# Editing a minibinder against a Marinicaulis aureus protein

A tryptophan, flanked by other aromatic residues on its helix, marked the middle of the binding site. The target was a glutathione S-transferase C-terminal domain-containing protein from Marinicaulis aureus, and the starting design was a 64-residue minibinder with two helices. All structures and binding effects described here were computed, and none was measured.

Target sequence: MNAVRQPAESNKWLGALRWVRPLAEDAEITADLCFCSATLHPLVTRIRMPQFFAGPENASAVKKMGCDAMREYFQLVEDRLADRPWWYGETWSAMDAYLYWVFWRVEGAEFPVNDYPRFRDHARRMEERPSVQRAMEREDRMTAQLEAEGLAFTPPSVST

Starting binder sequence: DDDDDDRRRELRRLLREETSGVRFLAVILVDDGSMSPREAIRRLPFLFFLAFLSILFPFLRRRR

The two are predicted to dock like this:
Amino acid sequence: MNAVRQPAESNKWLGALRWVRPLAEDAEITADLCFCSATLHPLVTRIRMPQFFAGPENASAVKKMGCDAMREYFQLVEDRLADRPWWYGETWSAMDAYLYWVFWRVEGAEFPVNDYPRFRDHARRMEERPSVQRAMEREDRMTAQLEAEGLAFTPPSVST
Amino acid sequence: DDDDDDRRRELRRLLREETSGVRFLAVILVDDGSMSPREAIRRLPFLFFLAFLSILFPFLRRRR
């Protein structure tokens, strides 16, 4: 059992927390989180808000190109999960939380997530966590607040 | 000006989406006890900066 997870006892972190893992692995997960932030996250934005990149007339094309590019990365995650429940193995980490956010946001924008059953199963495992449920509720409350202010976001359809 | 208002609304929507990922990660890690709030403030803004910068490059180049 690593210092972050114990099956029979409450997990408590002591000392420095470095993305839930020891120092040597902290550099690896930092690089992987940068992949999420620099590559996956920008594609999420293109899929969800293509109008920022090409204006309304070309938004559908931007979304389609974003989805096509995202398929490569969803396949990369799918392959990584072939023999493990989490990105790094038997223990979840910050990487799984960011990957879930990516999955969740593009699922809500009609990305074909069902083509990736292992990543979908990973997403359902993340959704069982109370911390994830509470985070999603907070995002939903922020969306409701934007709706009340007349600033609601609606992803454009590909069928214009 | 209508164009300025539309641009301000779109920027607010973009900012909401761009902060969502880092906020989501922070809430989960702090709530789970995996990261202290002070560690979150120290480490997570770097990820937001990367995500935001990666989107701004193409957005700024669109003006060419």

Each trial edited the best design so far, called the baseline, and was compared with it.

## Around target Trp101 and His41

In trial 1, the variant with E18K, F24Y, R43E and A51G was predicted to be a far weaker binder than the starting design. Originally, binder Glu18 hydrogen-bonded to target His41 and Thr45, binder Phe24 lay among target Tyr100, Trp101 and Trp104, binder Arg43 paired with target Asp26, and binder Ala51 touched target Ser37 and His41. The variant could not be placed reliably on the target, so no single edit could be blamed.

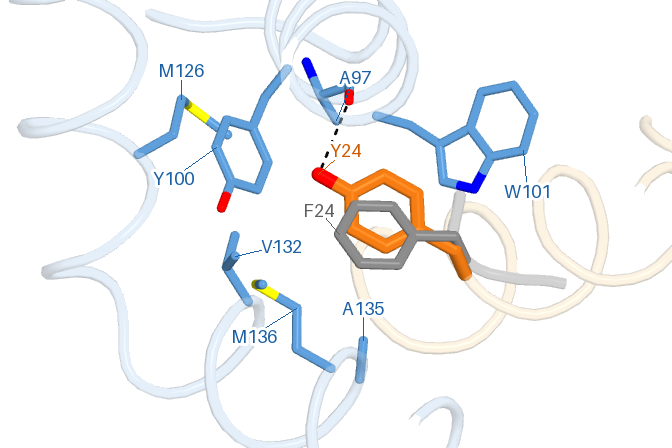
F24Y, with the old side chain in gray, the new one in orange, and target residues including Tyr100, Trp101 and Met136 in blue. Only one of the repeated predictions is pictured each time, with dashes for its possible hydrogen bonds; the text follows the consensus of the predictions, so the two can differ.

In trial 2, S20R raised predicted affinity. Ser20, on the binder's first helix, had hydrogen-bonded to target Trp101 and Glu139. In a shifted pose, arginine gave up Trp101 but formed a salt bridge with Glu139, hydrogen-bonded to its backbone and to target Thr143, and rested against target Met142. Its reach and positive charge probably suited this acidic spot. S20R was carried forward.

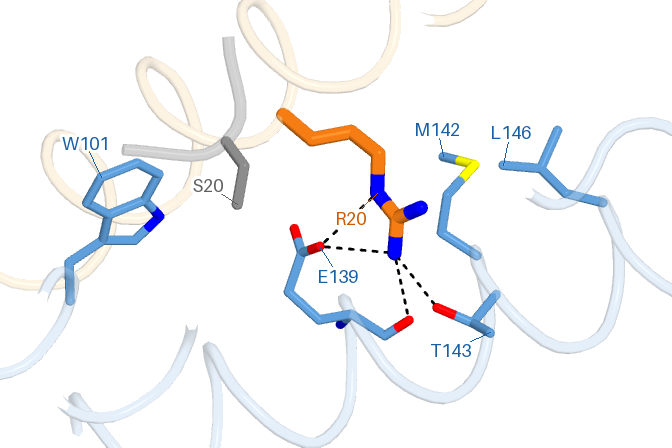
S20R with target Trp101, Glu139, Met142 and Thr143.

As a result of E18Q and I55Y in trial 3, much predicted affinity was lost. Binder Gln18 kept the hydrogen bond to target His41 but not the one to Thr45. On the binder's second helix, Ile55 had fitted against target Pro42, Thr45 and Phe53, and tyrosine traded Pro42 for Phe52. The large ring may have fitted poorly, although the edits were not separated.

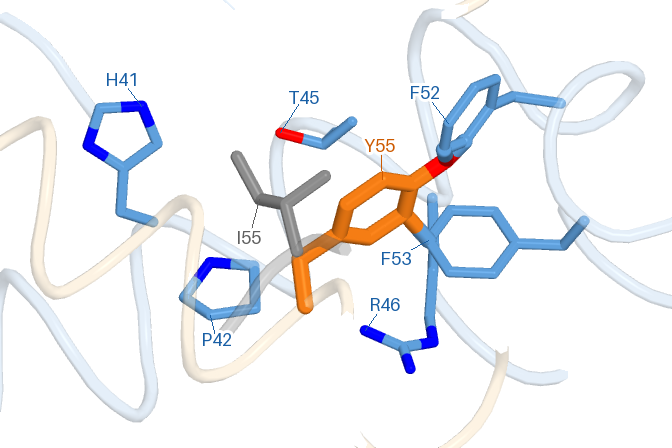
I55Y with target Pro42, Thr45, Phe52 and Phe53.

In trial 4, the variant with R20L and G21I was modelled as a severely compromised binder. Binder Leu20 touched target Trp104 and Glu139 without arginine's polar bonds. Binder Ile21 reached target His41, Tyr98 and Trp101, where glycine had made only glancing contact. The added nonpolar surface apparently did not replace the lost bonds, and it may have crowded the site.

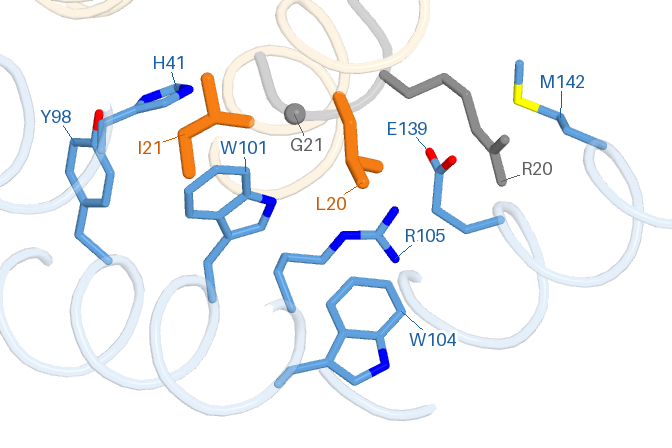
R20L and G21I with target His41, Tyr98, Trp101, Trp104 and Glu139.

## The binder's second helix and target Glu139

The L56I variant of trial 5 was predicted to be equivalent to the baseline and was not kept. Both binder side chains lay against target Phe52, suggesting that either shape served this hydrophobic contact.

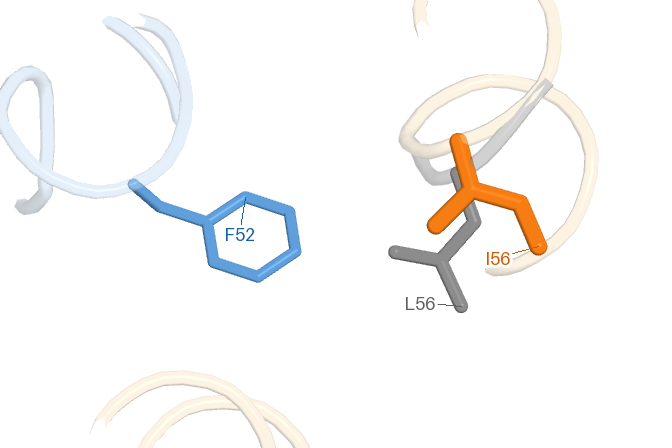
L56I beside target Phe52.

In trial 6, R7M, F48H, L50Y and S54F sharply lowered computed affinity. Binder position 7 had no stable contact before or after, and binder His48 lost phenylalanine's contact with target His41. Binder Tyr50 and Phe54 still touched target Ala38 but lost Ser37 and Pro42, respectively. Their rings may have been too bulky for the closely apposed helices.

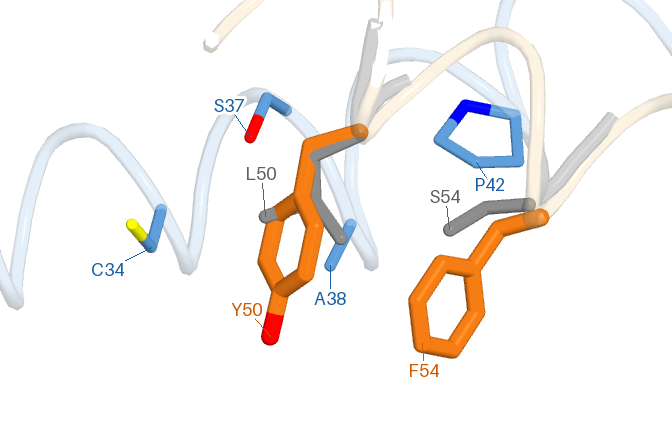
L50Y and S54F with target Cys34, Ser37, Ala38 and Pro42.

With R20I in trial 7, predicted affinity was lost. Binder Ile20 leaned on target Trp104 and Glu139 but could make neither the salt bridge nor arginine's hydrogen bonds. This lone edit supported the inference that the position benefited from polar bonding beyond simple packing.

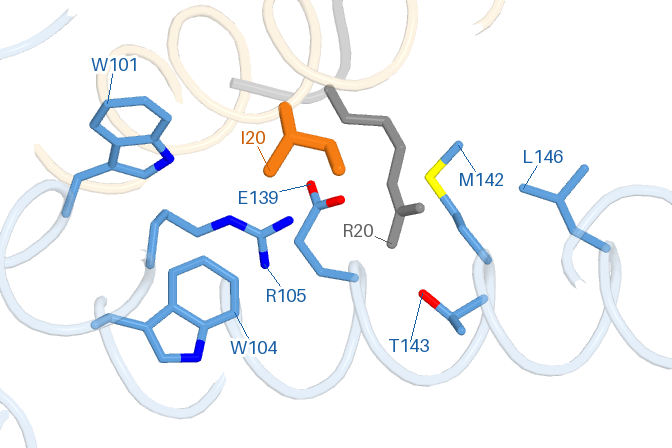
R20I with target Trp104, Glu139, Met142 and Thr143.

In trial 8, the variant with E18T, D31E, S34I and L50I behaved in the model as an improved binder. Binder Thr18 only grazed target His41, so glutamate's hydrogen bonds were apparently dispensable. Binder Glu31 kept the salt bridge to target Arg134 while leaving Ser131. Ile34, in the binder's connecting loop, met target Trp92 as serine had, and binder Ile50 retained target Cys34, Ser37 and Ala38. A more hydrophobic partner for Trp92 may have helped, but no edit was isolated. All four entered the baseline.

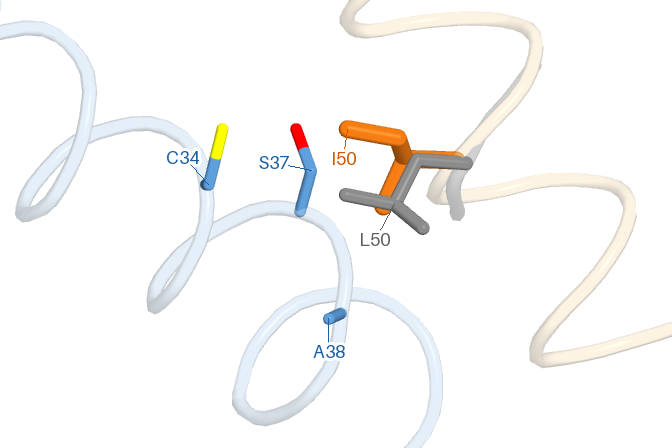
L50I with target Cys34, Ser37 and Ala38.

## From target Arg129 to the Phe52 patch

In trial 9, the variant with E17D and D32E was predicted to bind about as well as the baseline, which stayed unchanged. Binder Asp17 still touched target Met49, and binder Glu32 preserved the salt bridge to target Arg129 and the hydrogen bond to Ser131. With charge conserved, length seemed to matter little.

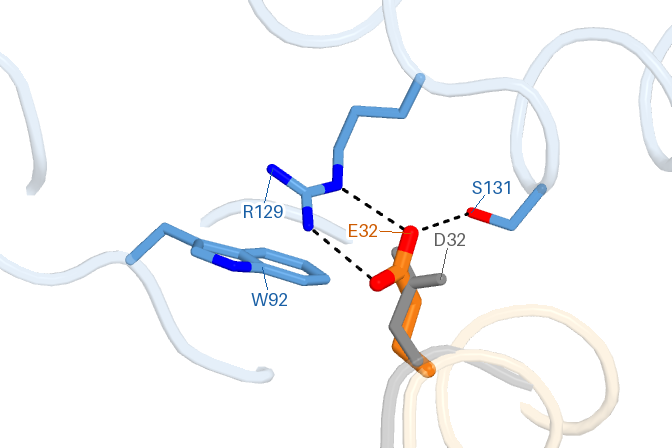
D32E with target Trp92, Arg129 and Ser131.

In trial 10, R13G, R20L, I28V and L29N greatly lowered expected affinity. Binder Gly13 lost target Phe52, binder Leu20 lacked the polar bonds to target Glu139 and Thr143, and the shorter binder Val28 no longer reached target Ser131 or Ala135. Binder Asn29 put a polar group where leucine had covered target Ala94. Any of these changes along the first helix could have contributed.

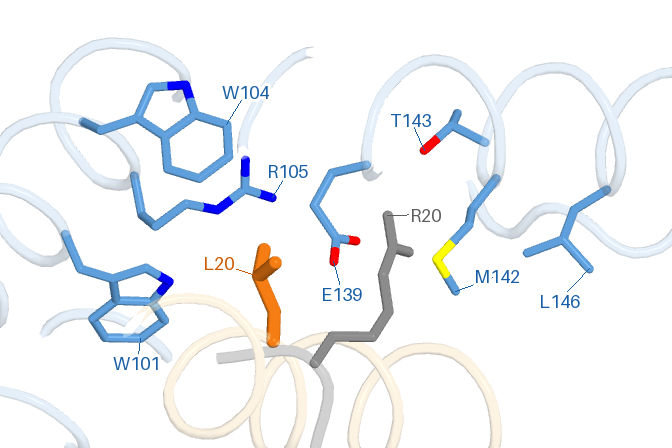
R20L with target Trp101, Trp104, Arg105 and Glu139.

As a result of R13M and R62A in trial 11, predicted affinity was gained. Binder Met13 kept target Phe52 and added Phe153, a plausible setting for a flexible, nonpolar side chain. Ala62, in the binder's tail, stayed on target Phe53 but gave up Ala54 and a hydrogen bond to the Gln51 backbone. The credit could not be divided, and both edits were carried forward.

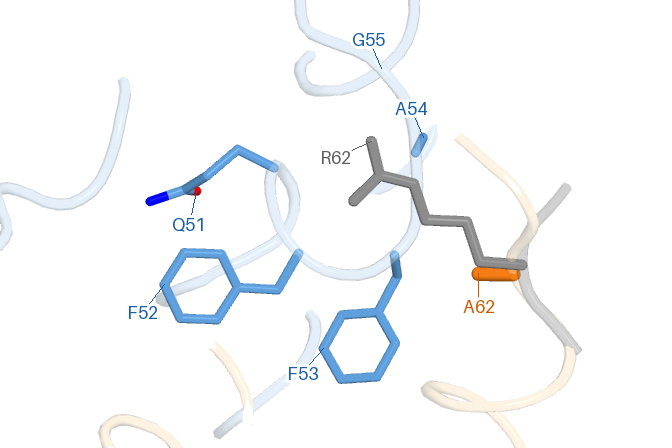
R62A with target Gln51, Phe53 and Ala54.

## The aromatic pocket and target Ala94

In trial 12, the variant with R20A, G21F, R42W and L47T was modelled as a compromised binder. Binder Ala20 scarcely reached target Glu139, although binder Arg23 formed a salt bridge with it instead. Binder Phe21 lay against target His41, Tyr98 and Trp101, binder Thr47 exchanged target Leu33 and Ser37 for Tyr98, and binder position 42 remained unengaged. Removal of Arg20 was a likely contributor, given the earlier trials.

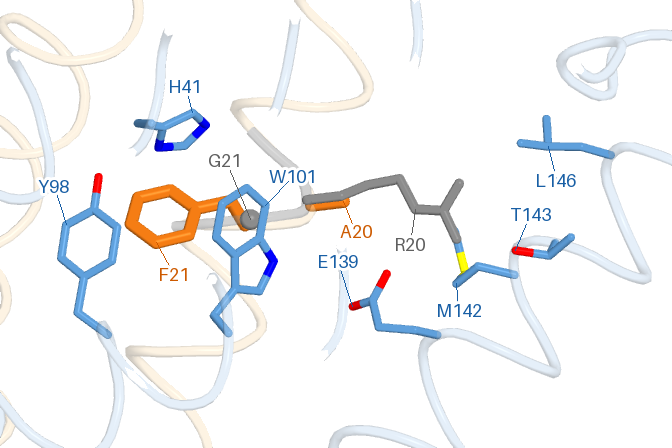
R20A and G21F with target His41, Tyr98, Trp101 and Glu139.

The L29R variant of trial 13, set against the baseline, was a far weaker binder in the prediction. Binder Leu29 had covered target Ala94, whereas arginine found no lasting partner. New salt bridges from binder Glu17 to target Arg48 and Arg105 did not rescue the design. A charged group probably suited this small nonpolar patch poorly.

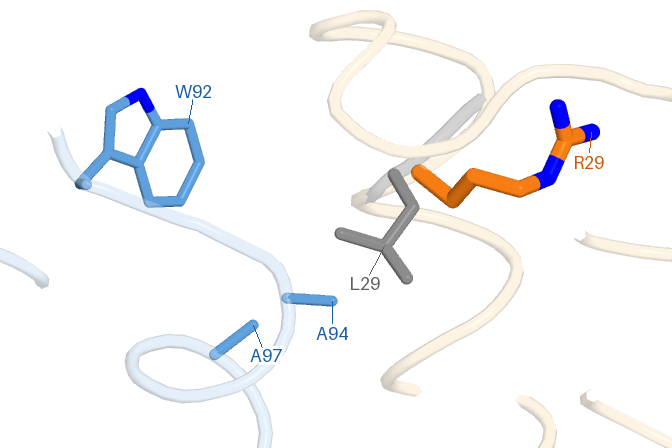
L29R with target Trp92, Ala94 and Ala97.

In trial 14, F24W kept predicted affinity at baseline. Binder Trp24 retained target Tyr100, Trp101, Ala135 and Met136, exchanging Trp104 for Glu139. The pocket seemed to accept the larger ring without rewarding it, and Phe24 stayed.

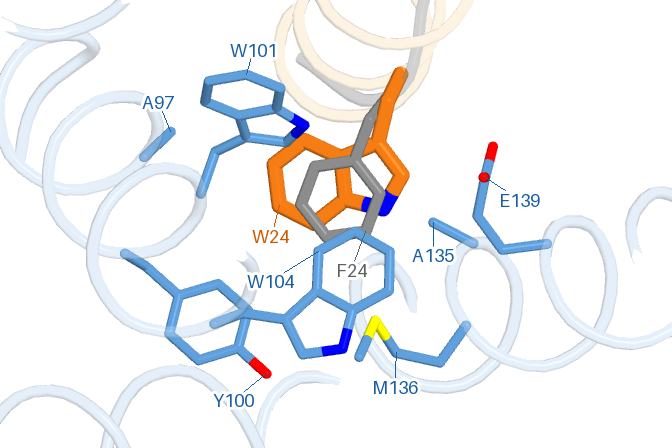
F24W with target Tyr100, Trp101, Trp104 and Met136.

## The binder's loop and the helices on either side

With M35H and R42W in trial 15, computed affinity was lost. Neither binder position, one in the loop and one in the second helix, held a stable target contact before or after. Contacts shifted elsewhere, including the loss of target Phe53 by binder Ile55, but they offered no clear explanation.

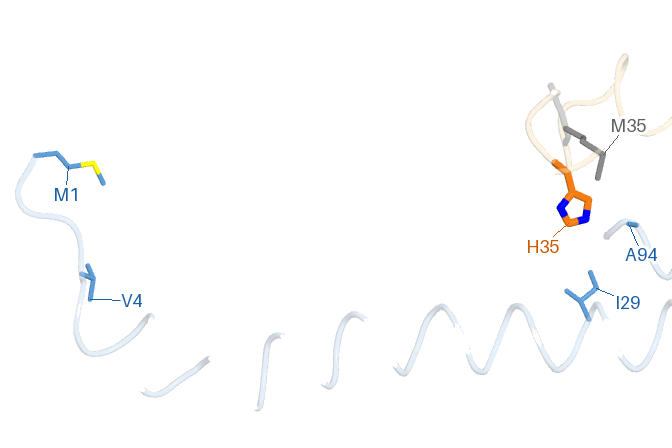
M35H with target Met1, Val4, Ile29 and Ala94.

In trial 16, the variant with G21W, I34D, F46D and S54L behaved in the model as a badly compromised binder. Binder Trp21 pressed against target His41, Tyr98 and Trp101, while binder Asp34 left target Trp92 for Gly15. Binder Asp46 lost target Cys34, and binder Leu54 lost target Pro42. Replacing hydrophobic contacts with charges was one plausible cost, and added bulk was another.

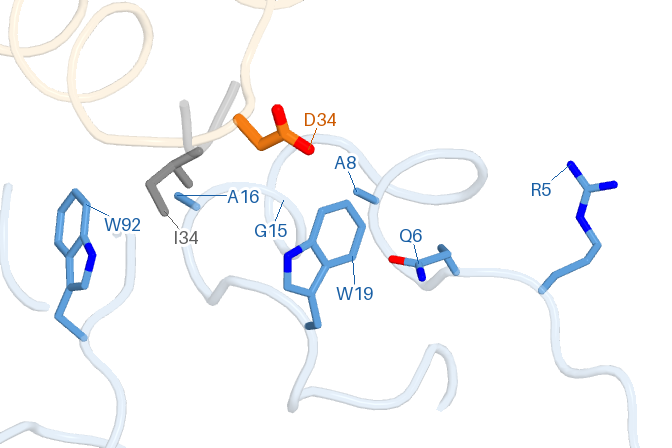
I34D with target Gly15, Trp19 and Trp92.

In trial 17, the variant with I28W and R43T was predicted to be a much weaker binder than the baseline. Binder Ile28 had nestled against target Trp92, Val132 and Ala135. Tryptophan lost Ala135, extended to target Ala97, Tyr100 and Met126, and hydrogen-bonded to Ser131. Binder position 43 had no persistent contact in either form, so an oversized ring was the likelier cause, despite its wider reach.

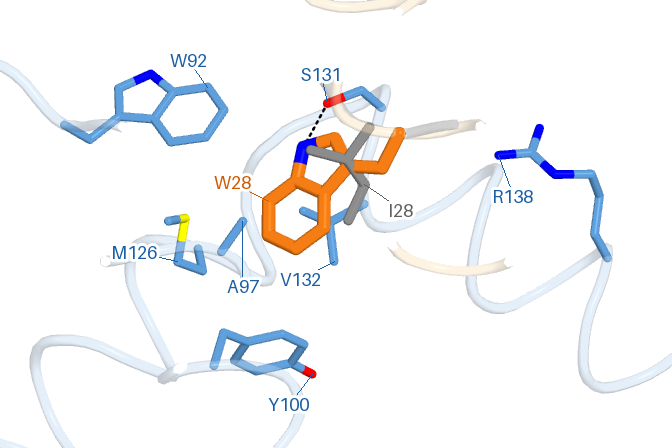
I28W with target Trp92, Tyr100, Met126, Ser131 and Val132.

In trial 18, V22S and I55H steeply lowered predicted affinity. Binder Val22 had only brushed target His41, and serine made no stable contact. Binder His55 gained target His41 and a hydrogen bond to Thr45 but lost Phe53. As with tyrosine earlier, a ring bearing polar atoms may have been a poor substitute for isoleucine, though neither was tested alone.

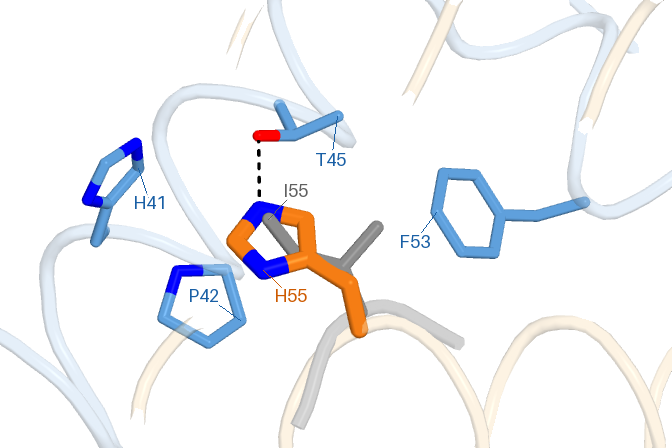
I55H with target His41, Pro42, Thr45 and Phe53.

As a result of G21D and D32E in trial 19, predicted affinity was neither gained nor lost, and the baseline stood. Unlike glycine, binder Asp21 hydrogen-bonded to target His41 and Trp101, while binder Glu32 again kept the salt bridge to target Arg129. The cost of stripping water from the new carboxylate may have offset its bonds.

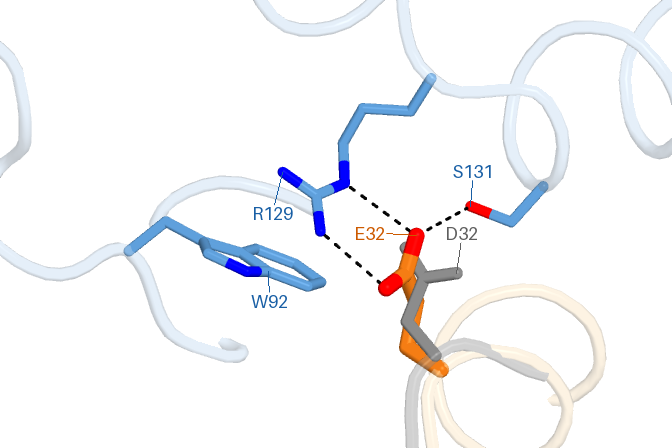
D32E beside target Trp92, Arg129 and Ser131.

## The whole interface

The best design came from trial 11 and carried R13M, E18T, S20R, D31E, S34I, L50I and R62A. It was predicted to bind far better than the starting design, and its interface was modelled with confidence.

Final binder sequence: DDDDDDRRRELRMLLRETTRGVRFLAVILVEDGIMSPREAIRRLPFLFFIAFLSILFPFLRARR

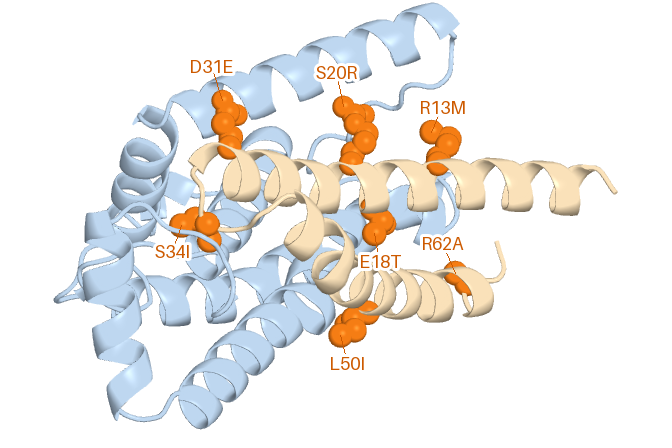
The final complex, with the target in pale blue, the binder in pale orange, and side chains that differ from the start as orange spheres.

The predictions favored a hydrophobic core bordered by matched charges. On the binder's first helix, that meant phenylalanine or tryptophan at position 24 beside target Trp101, isoleucine at 28 against target Trp92 and Val132, and leucine at 29 over target Ala94. The clearest single gain was binder Arg20, facing target Glu139 and Thr143. Aspartate or glutamate at binder positions 31 and 32 paired with target Arg134 and Arg129.

On the second helix, the favored design placed aliphatic side chains at binder positions 50 and 55, along the target helix from Cys34 to Thr45. Binder Met13 against target Phe52 and Phe153, and binder Ile34 against target Trp92, were also favored, though only within groups of edits.

The predictions argued most directly against replacing binder Arg20 with a nonpolar residue or Leu29 with arginine. With less certainty, because other edits came along, they disfavored bulky hydrophobic residues at binder positions 21 and 54, rings at 28, 50 and 55, and acids at 34 and 46.